# A nanobody against an acidic face of a YhcH/YjgK/YiaL protein

A surface rich in carboxylates is awkward to bind, because covering a charge displaces water that must be replaced with other favorable contacts. This site, on a YhcH/YjgK/YiaL family protein from the Terrabacteria group, mixed many acidic side chains with a few basic, aromatic and aliphatic ones. All structures and outcomes described here were computed predictions, not experimental findings.

Target sequence: MELVQYKDAVIARDIQHPALKKVVDYLKTHDVSQDEKGTHSVSDDFFYNVIEMETTDEEHRVWESHRDYYDVHVLFEGKERISYNFLSNMNLEDYVKEEDWQQMSGHSMFDIHFTPGAILLLDPNDAHKTGLKVDQAQDIRKIVFKVRL

Starting nanobody: QVQLVESGGGLVQPGGSLRLSCAASGFTSKHQRLVAMGWFRQAPGQGLEAVAAIRVVIGKTYYADSVKGRFTISRDNSKNTLYLQMNSLRAEDTAVYYCAASTEGYYWGVNGDLYWGQGTLVTVSS

Predicted complex (target, then binder):
Amino acid sequence: MELVQYKDAVIARDIQHPALKKVVDYLKTHDVSQDEKGTHSVSDDFFYNVIEMETTDEEHRVWESHRDYYDVHVLFEGKERISYNFLSNMNLEDYVKEEDWQQMSGHSMFDIHFTPGAILLLDPNDAHKTGLKVDQAQDIRKIVFKVRL
Amino acid sequence: QVQLVESGGGLVQPGGSLRLSCAASGFTSKHQRLVAMGWFRQAPGQGLEAVAAIRVVIGKTYYADSVKGRFTISRDNSKNTLYLQMNSLRAEDTAVYYCAASTEGYYWGVNGDLYWGQGTLVTVSS
């Protein structure tokens, strides 16, 4: 996991993870803020999903992780709560290779109140539940970059 | 862009049957995959109600308590077509039925990153 603060494409500190650096470099040279909802392919190893949704309660979301791609989350509009734990603390279901997706159950170690001006990298050991409301349900617009391991 | 087109709605008497279909298309990126599909309904003056859902790869199904044993969700993977077989129909099943699809993570309910069809009207009346 790596969480960085940015403002006007400026990073306040050095980025450690190469996948996070790749996304930040892409954002500095590409304005993705107005891209249509859906999947945008940059290469076989690098793509992003533009997501427009209403945030919701715990019971309507699932814990997940990925094995083939890093997730890099960028929130453009609204507020999102993201629940986090280590993968080793979770009760795992079977990995679905075709979806690069694994569902699980467990408790949150901590929650991130995600807002515009932050970028979050999640690796295969970072269990997460996304799309949660902070205080009340609201519309969010976000991009999840996928970088192949 | 992902598109969903419902068909099969109509007028039916109580105790009758209908089969709804939903054709999915517009998956233009190799990175974009269907994860789940489902049916929602909205009766006049009511909010959306989740009716049934299916996970595409693993085939797991979910049903609202109000339809269990009467409705069957199924999917033809070769055609990207979702079905809802509705048996033993009742007046309270009268609603506009919407097909929905997810391309990320699974969820059950009205919220999330969903693609929606235009709806098809089902009327159960004597």

Residues are numbered sequentially along each chain, not by an antibody scheme. Each variant was made from the best design so far, the parent, and compared with it.

## CDR3 near the target's Lys37 and Ile51

D113N, in CDR3, left predicted binding essentially unchanged. The binder's Asp113 had formed a salt bridge with target Lys37 and rested against Ile51. Asn113 touched both and hydrogen-bonded to the target backbone at Val50 and Glu52, while binder Tyr106 lost contact with target Trp101. The new hydrogen bonds may have offset the missing ion pair. Asp113 was retained.

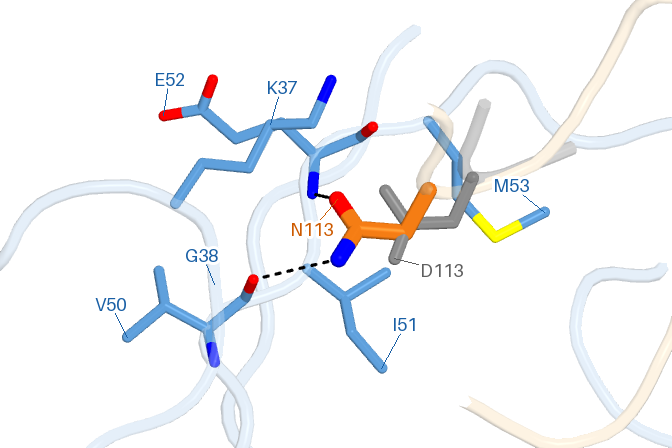
D113N beside target Lys37, Val50, Ile51 and Glu52, with the old side chain in gray, the new one in orange and target residues in blue. In every panel, a dashed line is a polar contact in that particular model; a bond that most other predictions lack is treated as absent in the text.

Pairing E104Q with Y115W in CDR3 gave about the same predicted affinity. Gln104 kept the glutamate's contact with target Asn49 but not Ile51, while Trp115 extended the tyrosine's contact with target Lys37 to Gly38. Binder Tyr107 reached target Val62, but CDR1 lost some of its hold on target Ser41 and Asp44. These changes apparently balanced, and the parent stayed.

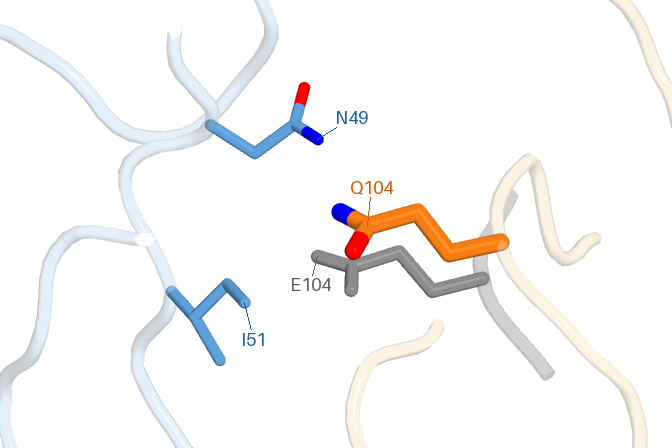
E104Q with target Asn49 and Ile51.

## CDR1 and CDR2 around the target's Glu98 and Glu99

L34K in CDR1 and V57E in CDR2 together weakened predicted binding. Leu34 had made no consistent target contact, whereas Val57 had sat against target Val96, Glu98 and Glu99. The variant could not be placed reliably, so its contacts were unknown. Repulsion between Glu57 and the target glutamates was plausible, as was a disturbance of CDR1 by the lysine.

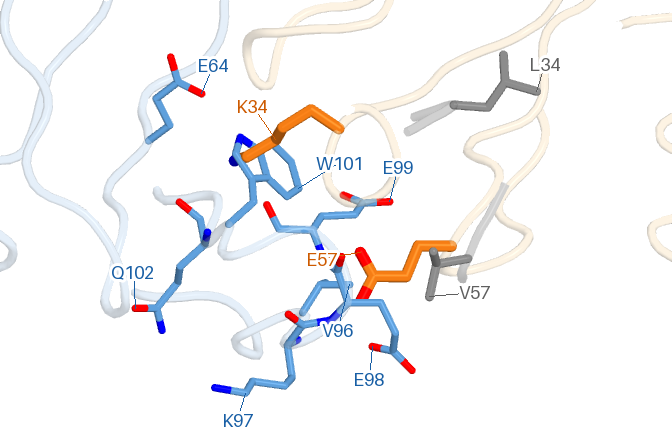
V57E and L34K overlaid on the parent's pose, with target residues including Val96, Glu98 and Glu99.

The CDR1 substitutions Q32H and R33N brought a large predicted loss. In the parent, Gln32 had touched target Thr39, and Arg33 had lain along target Glu98 and Glu99, hydrogen-bonding to the backbone of the former. Again no trustworthy pose emerged. Removing a positive charge beside these acids may have hurt, but the two effects could not be separated.

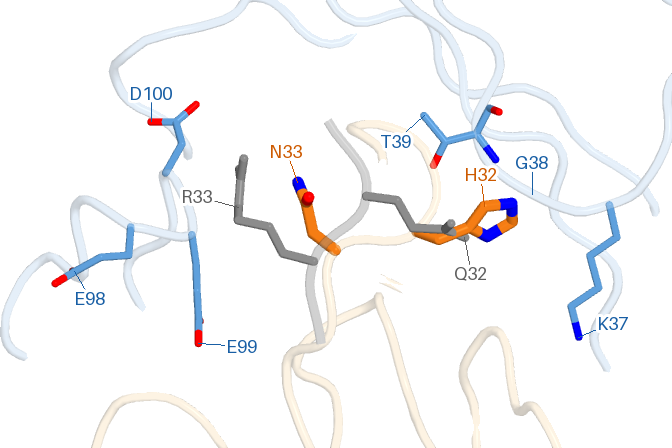
Q32H and R33N overlaid on the parent's pose, near target Thr39, Glu98 and Glu99.

With V57Y in CDR2 and G109D in CDR3, predicted affinity was higher. Tyr57 lay against target Glu98 and Glu99, giving up the valine's contact with Val96. Asp109 only grazed target Thr56 and His60, much as glycine had grazed His60. Elsewhere, binder Tyr107 met target His60, and binder Asn111 and Asp113 gained hydrogen bonds to the target backbone at Glu54 and Glu52, respectively. Either the broad tyrosine ring or a better seated CDR3 could have been responsible. Both substitutions were carried forward.

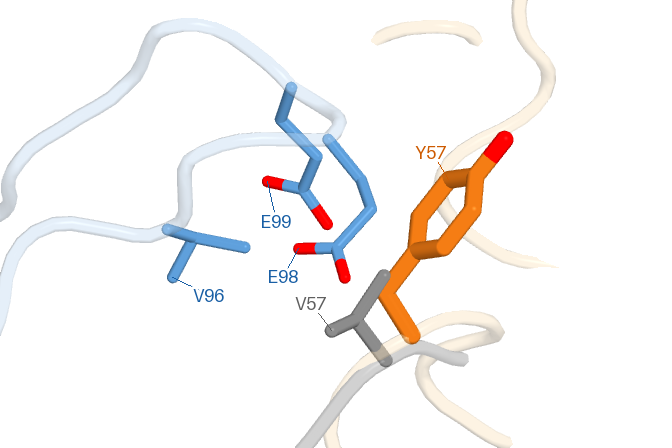
V57Y with target Val96, Glu98 and Glu99.

R33P, in CDR1, lowered predicted affinity. Arg33 had hydrogen-bonded to the backbone of target Glu98, a residue that Pro33 scarcely reached. Proline has neither a hydrogen-bond donor nor a charge, and it restricts the backbone; any of these could have mattered. Arg33 stayed.

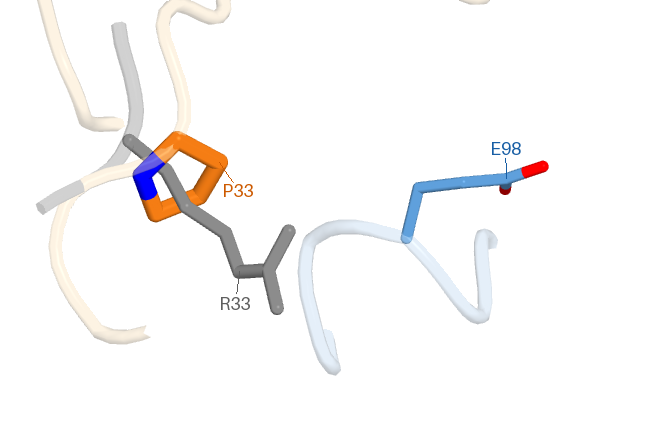
R33P beside target Glu98.

## CDR3 across the target's His60, Val62 and Trp101

Predicted binding was much weaker with Y106L and D109Q. The binder's Tyr106 had spanned target Val62 and Trp101, but Leu106 merely brushed Val62. Gln109 made fuller contact with target His60 than the aspartate had, yet binder Tyr107 lost that same partner. Binder Asp113 also lost its bond to the target backbone, and binder Tyr115 left target Lys37. Leucine may have been too small to replace the ring, though it was not tested alone.

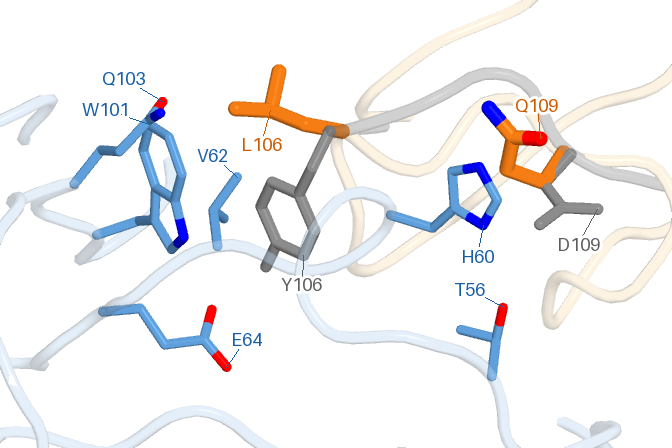
Y106L and D109Q with target residues including Thr56, His60, Val62 and Trp101.

G105P produced a predicted gain and became part of the parent. Gly105 had lacked any steady target contact, whereas Pro105 fitted against target Glu99 and Trp101. Binder Ser29 also regained contact with target Thr39. The proline ring probably supplied a compact nonpolar surface for the indole, and may have reduced the cost of ordering CDR3.

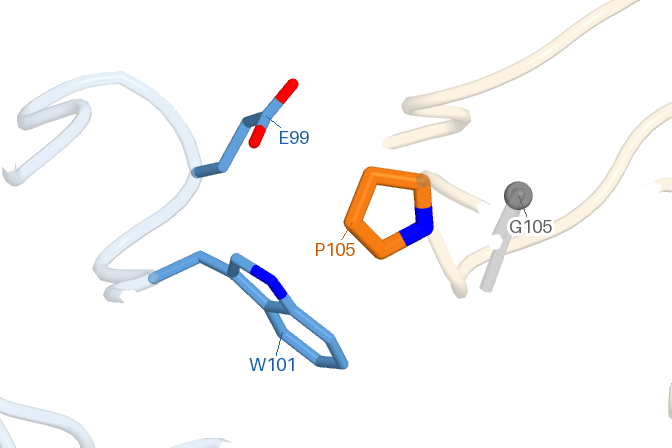
G105P with target Glu99 and Trp101.

E104R combined with Y106W gave weaker predicted binding. In this parent, Glu104 had formed a salt bridge with target Arg61 while lying near the like-charged Glu64; Arg104 instead touched target Ile51. Trp106 added target Trp101 to the tyrosine's Val62 contact, and binder Tyr107 hydrogen-bonded to target Glu64. Those additions apparently did not repay the losses, which included the salt bridge and the backbone bond between binder Asn111 and target Glu54.

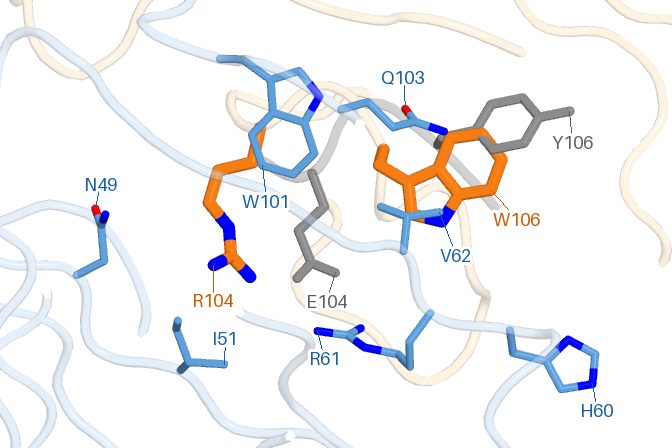
E104R and Y106W with target residues including Ile51, Arg61, Val62 and Trp101.

Y107L and Y115F raised predicted affinity, and both were kept. Tyr107 had contacted the target from Glu59 through Val62, but Leu107 found no lasting partner. Phe115 preserved the tyrosine's contact with target Lys37 and added Gly38, perhaps because a ring without a hydroxyl sat more easily there. With so much contact lost at position 107, the contacts did not readily explain the gain.

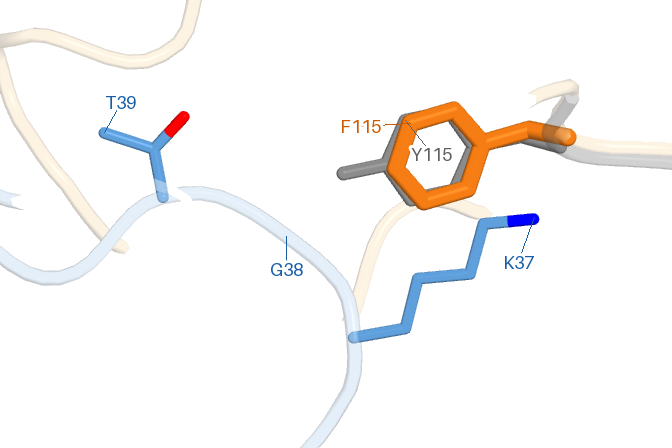
Y115F with target Lys37, Gly38 and Thr39.

The variant carrying Y106Q and D113Y showed a predicted loss. Tyr106 had rested on target His60 and Val62; Gln106 touched target Arg61 and Trp101 and hydrogen-bonded to Glu64 and the Val62 backbone. Tyr113 made no stable contact, forfeiting the aspartate's links to target Lys37, Ile51 and Glu52. The salt bridge with target Arg61 shifted from binder Glu104 to Asp109. Disengaging position 113 was a plausible cost, although losing the ring at 106 may have contributed.

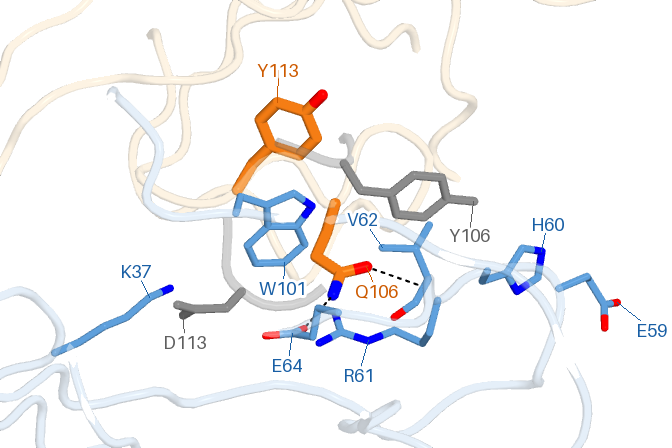
Y106Q and D113Y with target residues including Lys37, Arg61, Val62, Glu64 and Trp101.

P105M with L114Y sharply lowered predicted affinity. Met105 touched target Glu99 and Trp101 as proline had, and Tyr114 kept the leucine's backbone hydrogen bond to target Lys37. Binder Leu107 and Asn111 gained contacts, but binder Glu104 lost its salt bridge to target Arg61, and binder Arg55 no longer nestled against target Glu99. This suggested a rearranged loop, possibly from losing the proline's constraint.

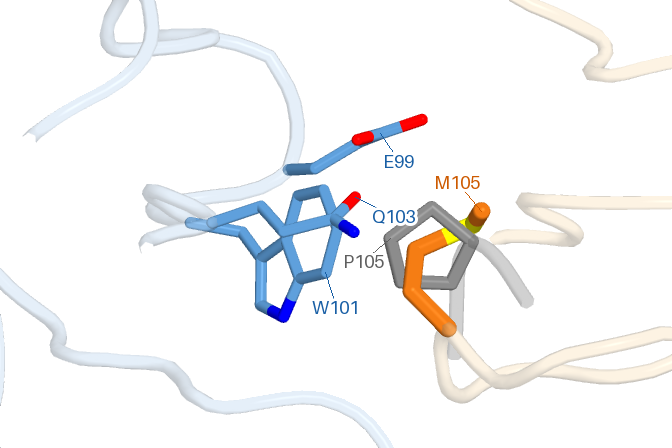
P105M with target Glu99, Trp101 and Gln103.

## CDR2 and the base of CDR3

R55F, in CDR2, made predicted binding far weaker. Arg55 had both lain against target Glu99 and formed a salt bridge with it, and the variant yielded no dependable pose. Phenylalanine cannot balance a carboxylate's charge, so this single substitution suggested that the ion pair was an anchor.

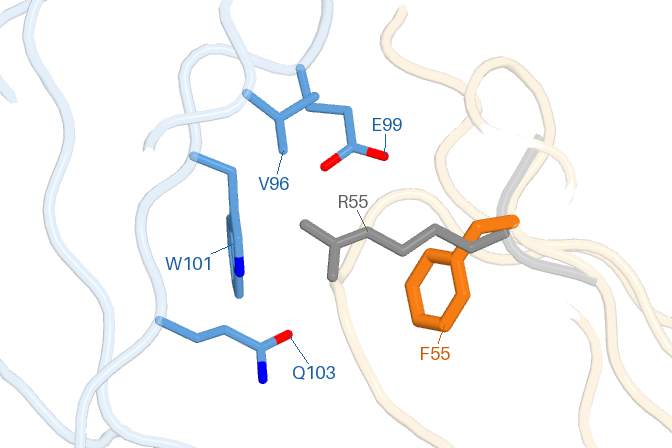
R55F overlaid on the parent's pose, with target Val96, Glu99, Trp101 and Gln103.

L114Y alone made no appreciable difference to predicted affinity and was not adopted. Both residues bonded to target Lys37 through their backbone, which probably explained the tolerance. Binder Gln1, Arg55 and Asn111 gained hydrogen bonds without evident benefit. The result implicated P105M in the earlier paired loss, either alone or through an interaction with Tyr114.

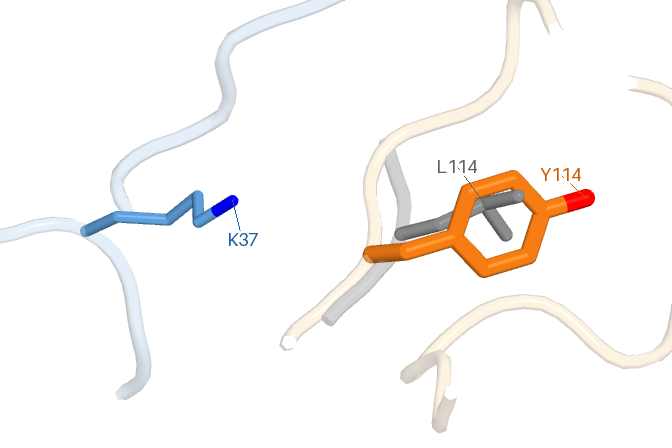
L114Y beside target Lys37.

Y57V together with L114F caused a large predicted loss. Val57 kept the tyrosine's contact with target Glu98 but not Glu99, while Phe114 preserved the backbone bond to target Lys37. Binder Ser29, Arg55 and Glu104 lost packing against target Thr39, Glu99 and Trp101, respectively. Since position 114 had tolerated tyrosine, the reversion at 57 seemed the likelier cause, though neither substitution was isolated.

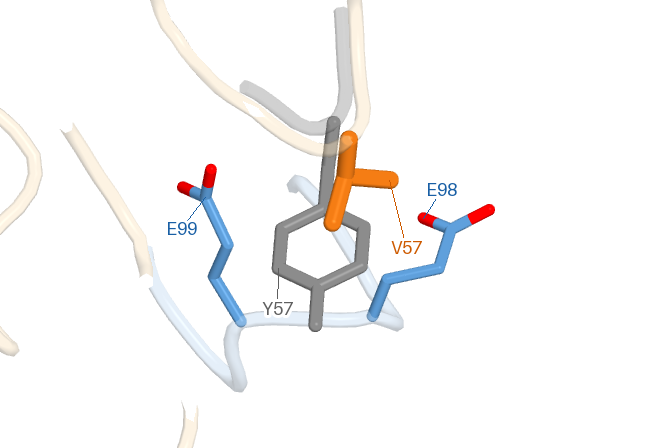
Y57V with target Glu98 and Glu99.

## The whole interface

The best design carried V57Y, G105P, Y107L, G109D and Y115F. Its predicted binding was far stronger than that of the starting nanobody, and its interface was modelled with confidence.

Final sequence: QVQLVESGGGLVQPGGSLRLSCAASGFTSKHQRLVAMGWFRQAPGQGLEAVAAIRVYIGKTYYADSVKGRFTISRDNSKNTLYLQMNSLRAEDTAVYYCAASTEPYLWDVNGDLFWGQGTLVTVSS

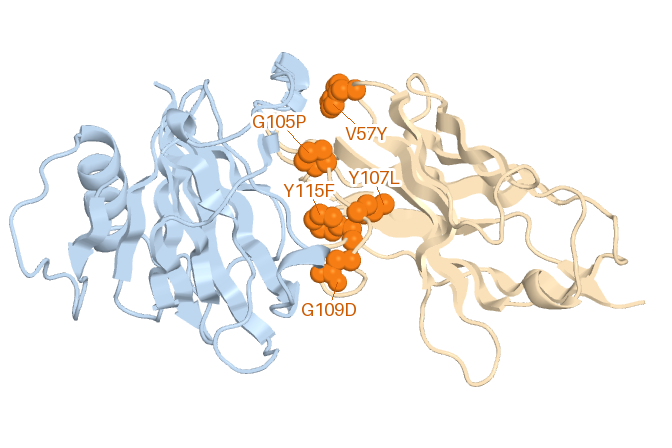
The final complex, with the target in pale blue, the binder in pale orange and side chains that differ from the start as orange spheres.

The predictions favored a binder that surrounded target Glu99 with both charge and packing. The clearest evidence supported arginine at binder position 55 for the salt bridge and compact proline at 105, which also met target Trp101. Paired substitutions gave more tentative support to tyrosine at 57 and 106, glutamate at 104 facing target Arg61, and phenylalanine at 115 over target Lys37 and Gly38. Position 113 suited a small polar side chain, aspartate or asparagine, able to bond to the target backbone, while 114 bonded through its own backbone. Binder residues 29 to 32 supplied polar contacts to target Thr39, Ser41 and Asp44.

The predictions disfavored phenylalanine at binder position 55, proline at 33 and probably methionine at 105. From paired substitutions only, they also argued against an acid at 57, a bulky ring at 113 and replacing Tyr106.